The target was a eukaryotic protein-serine/threonine kinase.

Target sequence: MPEIHQFLDGFYLSRIGIRILIGQHIALHEPPKSNHIGLICTRCSPVQVAQDAINDARAICLREYGASPEVTVYGDPGFTFPYVPSHLHHMVFELVKNSLRAVQDKFEHADVDSDPPPIRLVVAEGGEDVTIKVSDEGGGIPRSGMCNIWTYLYSTAKQPVEMENVQDNDGPVVLAGYGYGLPISRLYARYFGGDLQIISMEGYGTDAYLHLNRLGNSQEPLP

Starting minibinder sequence: MSEADEYIYIALQRALRNLRERYRELEERGRRSEENREEIERILRIMRRDMAEAEIYLAIYFR

All structures and binding effects described here were computed, and only experiments could confirm them.

## Candidate 1

Changing Leu26 to Lys and Met47 to Phe lowered predicted affinity relative to the starting design, which remained the parent. Lys26, in the binder's first helix, still lay against target Phe7. Phe47, in the second, reached target Phe7 as well as Phe11, but binder Leu19 lost target Phe11 and binder Asp50 lost its salt bridge to target Arg19. The larger ring may have crowded this aromatic patch, or the charged lysine may have suited it poorly.

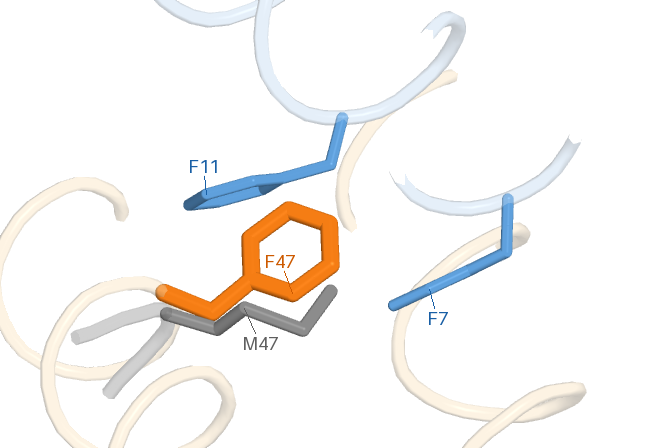
Met47 to Phe beside target Phe7 and Phe11, with the old side chain in gray, the new one in orange and target residues in blue. Only one of the repeated predictions is pictured each time, with dashes for its possible hydrogen bonds; a bond that most other predictions lack is treated as absent in the text.

## Candidate 2

With Ile8 to Asn and Phe62 to Gln, the binder was predicted to bind much more weakly. Ile8 had covered target Leu21 and His25, whereas Asn8 only hydrogen-bonded to the Leu21 backbone. Gln62, in the binder's tail, gave up phenylalanine's contact with target His25. Polar groups probably compensated poorly for the nonpolar surface removed.

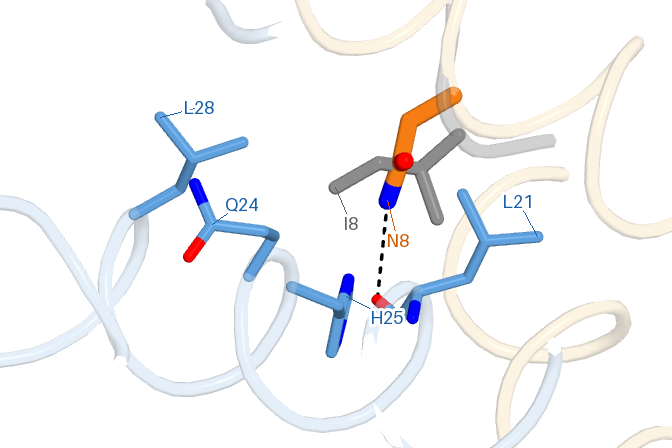
Ile8 to Asn near target Leu21, Gln24, His25 and Leu28.

## Candidate 3

Glu25 to Arg with Asn36 to Met left computed binding essentially unchanged, and the parent was kept. Arg25 lost a marginal contact with target Phe7, while position 36 switched from target Leu153 to Ile4. One modest contact seemed to replace another.

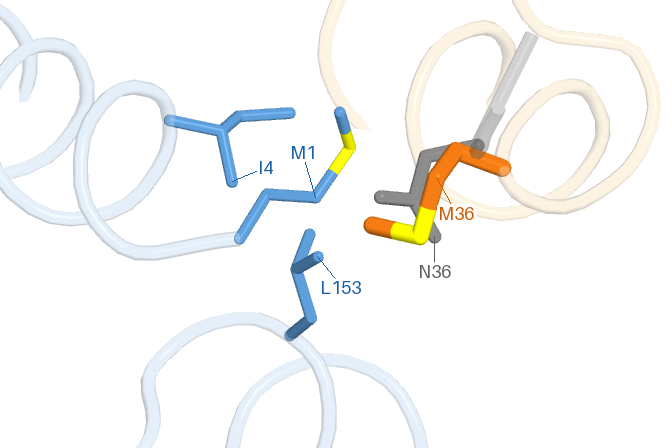
Asn36 to Met with target Met1, Ile4 and Leu153.

## Candidate 4

The combination of Ile8 to Arg and Glu39 to Lys was computed to be strongly unfavorable. Arg8 formed a salt bridge with target Glu220 and kept His25, but left Leu21. Lys39 stayed against target Leu153, trading a hydrogen bond to Tyr180 for one to the Leu153 backbone. The new polar interactions apparently did not offset placing positive charges beside these leucines.

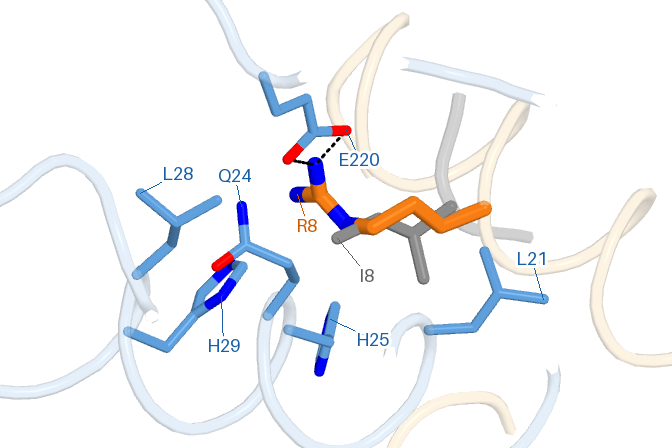
Ile8 to Arg near target Leu21, His25 and Glu220.

## Candidate 5

A candidate carrying Glu39 to Gln and Tyr57 to Phe underperformed the parent in silico. Both residues kept their packing, Gln39 against target Leu153 and Phe57 against target Ile22, His25 and Ile26. Each lost a hydrogen bond, to target Tyr180 and His25 respectively, and either loss could have contributed.

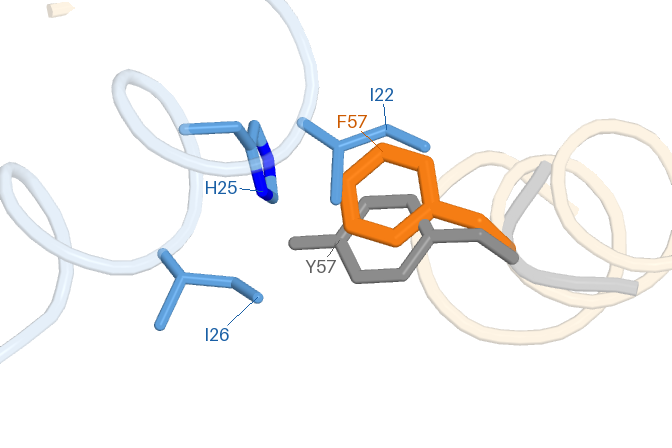
Tyr57 to Phe beside target Ile22, His25 and Ile26.

## Candidate 6

Predicted affinity was about the same after Arg22 to Asp and Asp50 to Glu, so neither was adopted. Asp22 retained target Phe7 but no longer reached Gly10. Glu50 preserved the salt bridges to target Arg15 and Arg19, suggesting that this basic site accepted an acid of either length.

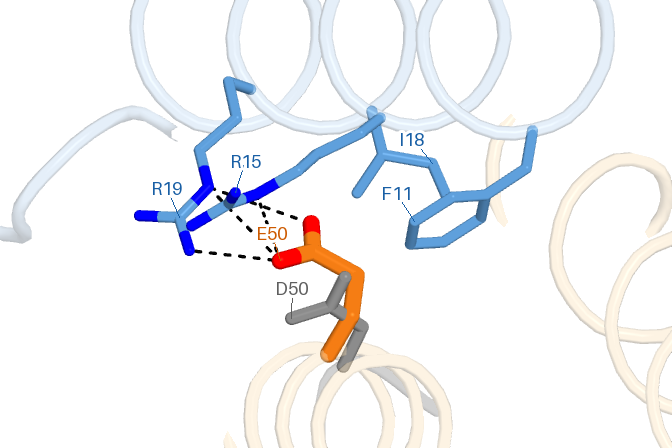
Asp50 to Glu near target Arg15 and Arg19.

## Candidate 7

Computed binding fell sharply with Arg22 to Ile and Glu39 to Ile. In the parent, Arg22 had lain along target Phe7 and Gly10, and Glu39 had engaged target Leu153 and Tyr180. The candidate could not be placed reliably on the target, so its contacts offered no explanation.

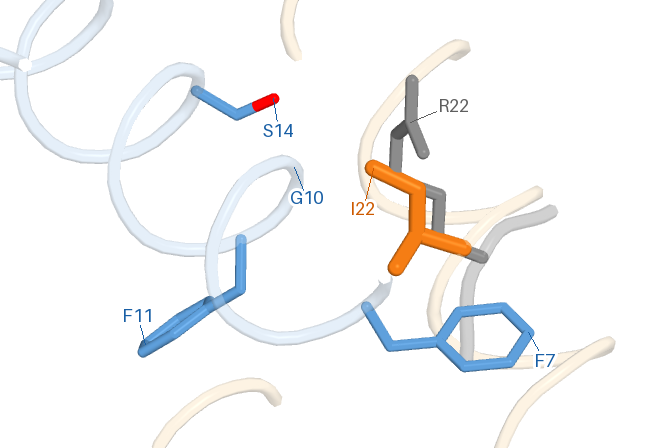
Arg22 to Ile with target Phe7, Gly10, Phe11 and Ser14.

## Candidate 8

Ile46 to Gln together with Tyr61 to Asn raised predicted affinity, and this candidate became the parent. Ile46 had rested on target Phe11 and Arg15. Gln46 stayed against Arg15 and hydrogen-bonded to both it and target Tyr12, as an amide can at the polar edge of a hydrophobic patch. Position 61 only grazed target His25 before and after. Gln46 was therefore the more plausible contributor, although it was not tested alone.

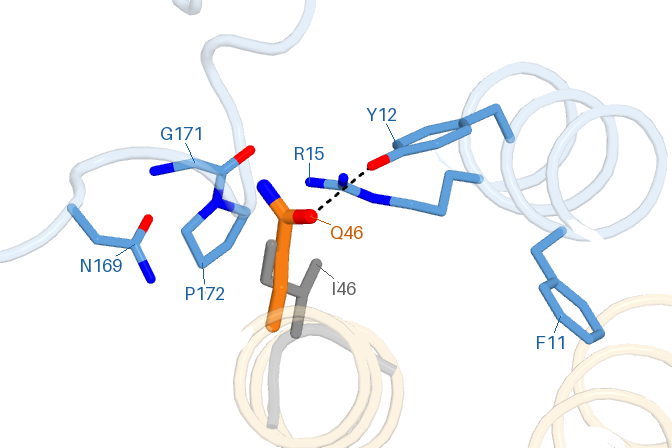
Ile46 to Gln beside target Phe11, Tyr12 and Arg15.

## Candidate 9

Ile8 to Val and Gln46 to Met were computed to be roughly neutral, and the parent stood. Val8 kept the contact with target His25. Met46 gave up the hydrogen bonds to target Tyr12 and Arg15 but settled against Phe11, while binder Ile43 gained target Phe7. Added packing may have balanced the lost bonds.

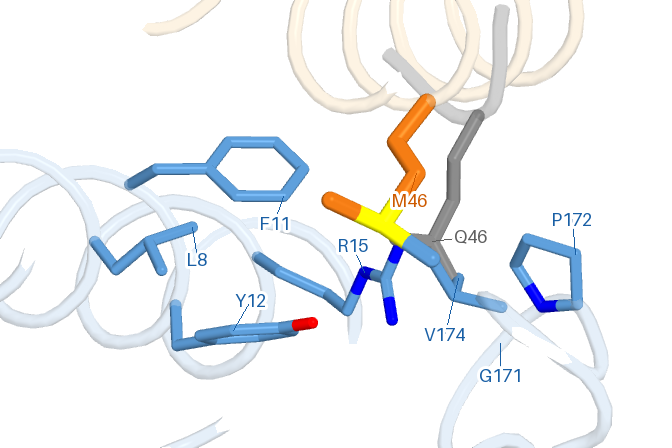
Gln46 to Met near target Phe11, Tyr12 and Arg15.

## Candidate 10

Pairing Ile8 to Val with Arg49 to Ile gave much lower predicted affinity. Val8 again touched target His25, and Ile49 lost only arginine's faint contact with target Asp168. Since valine had been tolerated in the previous candidate, position 49 was the likelier cause, but the contacts did not account for so large a drop.

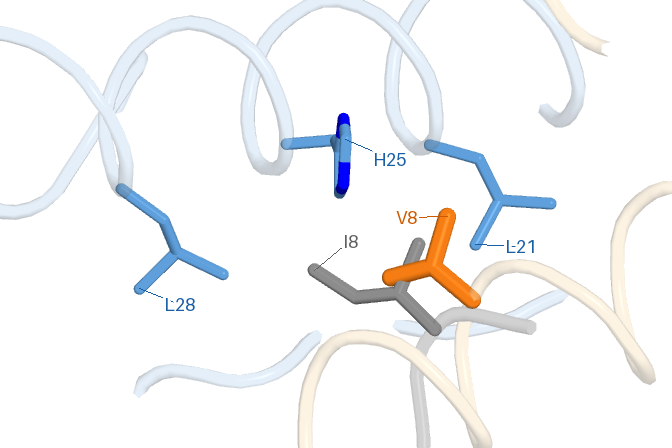
Ile8 to Val with target Leu21, His25 and Leu28.

## Candidate 11

The candidate with Arg22 to Ile and Glu39 to Phe outperformed the parent in silico and replaced it. In that parent, Arg22 had contacted only target Gly10, and Glu39 had just brushed target Leu153. Ile22 now covered target Phe7, Gly10 and Phe11, while Phe39 nestled among target Leu8, Tyr152, Leu153 and Tyr180. Binder Asn18 also gained a hydrogen bond to target Ser14.

Both substitutions matched nonpolar side chains to largely nonpolar surfaces. The contrast with candidate 7 suggested that a broad ring suited position 39 better than a branched isoleucine, although those candidates also differed at positions 46 and 61.

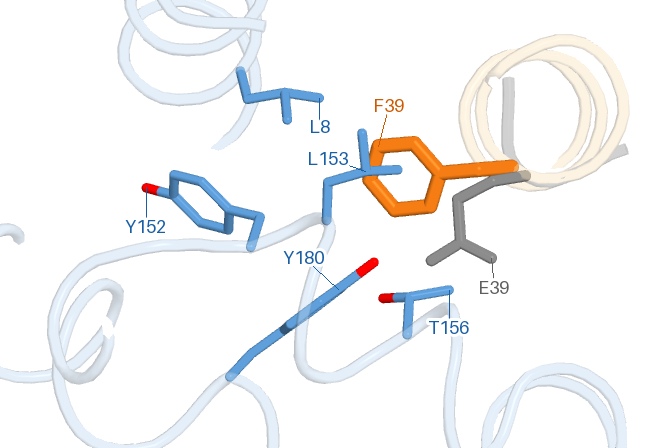
Glu39 to Phe among target Leu8, Tyr152, Leu153 and Tyr180, with the old binder laid onto the new pose.

## Candidate 12

Leu19 to Ala with Phe62 to Tyr was predicted to bind far more weakly. Leu19 had spanned target Phe11, Ser14 and Ile18, whereas alanine scarcely reached Ser14. Tyr62 stayed against target His25 and added a hydrogen bond to it. A gap at position 19 was the likelier cause, especially as nearby binder Asn18 and Leu26 also lost contacts.

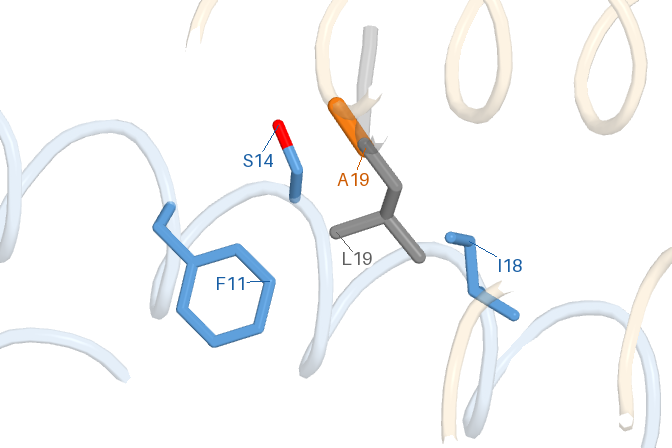
Leu19 to Ala beside target Phe11, Ser14 and Ile18.

## Candidate 13

Computed binding went down with Ile22 to Asn and Phe39 to Leu. Asn22 kept target Phe7 but lost Gly10 and Phe11. Leu39 retained target Leu153 but lost Leu8, Tyr152 and Tyr180. The decline was consistent with thinner nonpolar coverage at both sites, whose effects could not be separated.

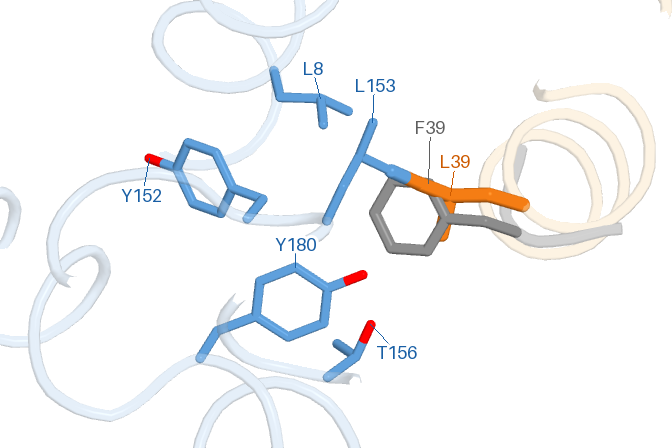
Phe39 to Leu with target Leu8, Tyr152, Leu153 and Tyr180.

## Candidate 14

Ala11 to Arg and Ala15 to Leu made little difference to predicted affinity and were not carried forward. Arg11 kept target Leu21 and hydrogen-bonded to the backbone of target Pro223. Leu15 extended from target Ile18 to Ser14 and Gly17. These gains may have been canceled as binder Phe39 lost target Tyr180 and binder Asp5 lost its hydrogen bond to target His25.

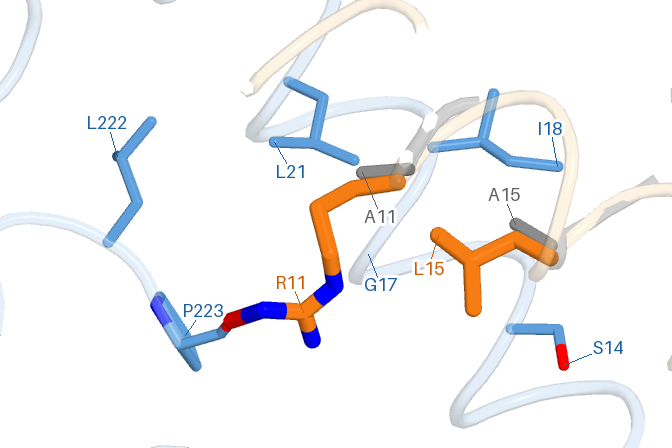
Ala15 to Leu and Ala11 to Arg near target Ser14, Gly17, Ile18, Leu21 and Pro223.

## Candidate 15

With Tyr7 to Phe and Leu12 to Pro, the binder underperformed by a wide margin in silico. Tyr7 had lain against target Leu222, and Leu12 against target Ile18, Leu21 and Ile22. No dependable binding arrangement emerged for the candidate. Proline lacks the backbone amide hydrogen that a helix needs, so it probably disrupted the binder's first helix.

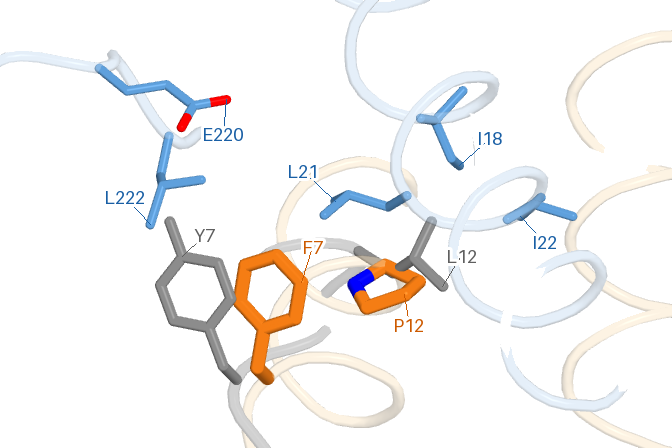
Tyr7 to Phe and Leu12 to Pro with target Ile18, Leu21, Ile22 and Leu222.

## Candidate 16

Computed binding held roughly level after Arg29 to Tyr and Ala54 to Val, leaving the parent in place. Tyr29 lay against target Glu3 and Ile4, losing Phe7 and the salt bridge to Glu3, which binder Arg32 took over. Val54 made fuller contact with target Ile18, but binder Gln46 lost its hydrogen bonds. Gains and losses appeared to cancel.

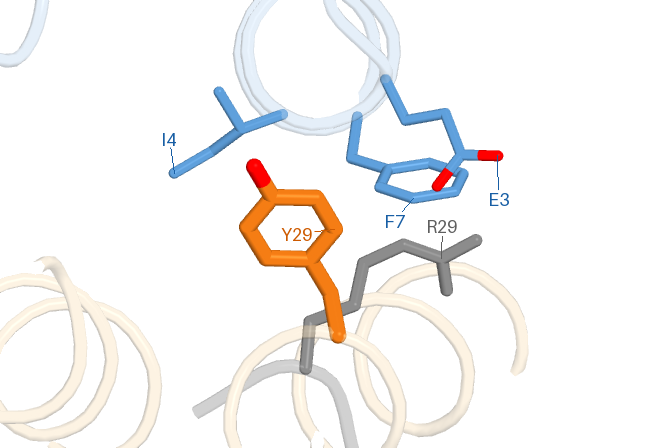
Arg29 to Tyr beside target Glu3, Ile4 and Phe7.

## Candidate 17

Leu12 to Phe combined with Ile40 to Tyr was computed to be unfavorable. Phe12 met the same target residues as leucine (Ile18, Leu21 and Ile22), and Tyr40 firmed up a marginal contact with target Ile4. Elsewhere, binder Phe39 lost target Tyr180, and binder Asp5 and Gln46 lost hydrogen bonds to target His25 and Arg15. The bulkier rings may have shifted the helices, though similar losses had been tolerated earlier.

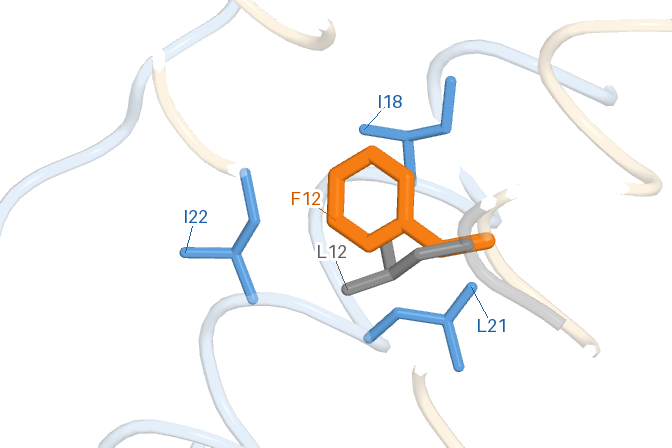
Leu12 to Phe against target Ile18, Leu21 and Ile22.

## Final design and target preferences

Candidate 11 was the best design overall, carrying Arg22 to Ile, Glu39 to Phe, Ile46 to Gln and Tyr61 to Asn. Its interface was modelled with confidence, and its predicted affinity was far higher than that of the starting design.

Final sequence: MSEADEYIYIALQRALRNLREIYRELEERGRRSEENREFIERILRQMRRDMAEAEIYLAINFR

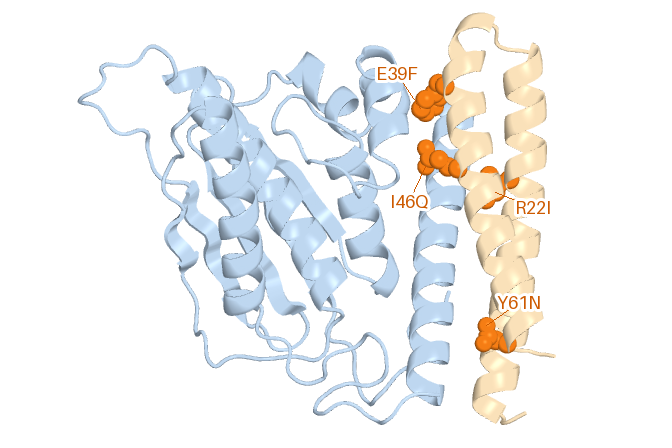
The final complex, with the target in pale blue, the binder in pale orange and side chains that differ from the start as orange spheres.

Because substitutions came in pairs, preferences at single positions remained inferences. The predictions favored a continuous hydrophobic face, with binder Ile8 and Leu12 around target Leu21, binder Leu19, Ile22, Leu26, Ile43 and Met47 over target Phe7 and Phe11, and an aromatic ring at binder position 39 among target Leu8, Tyr152, Leu153 and Tyr180.

At the edges, they favored an acid at binder position 50 facing target Arg15, Gln or Met at position 46, and Tyr57 both packing against and hydrogen-bonding to target His25. Arg49 appeared worth keeping, for unclear reasons. They argued against polar or charged residues at binder position 8, shrinking positions 19 or 39, and proline within the first helix. Extra bulk at positions 12, 40 or 47 also accompanied lower predicted affinity, even when it added contacts.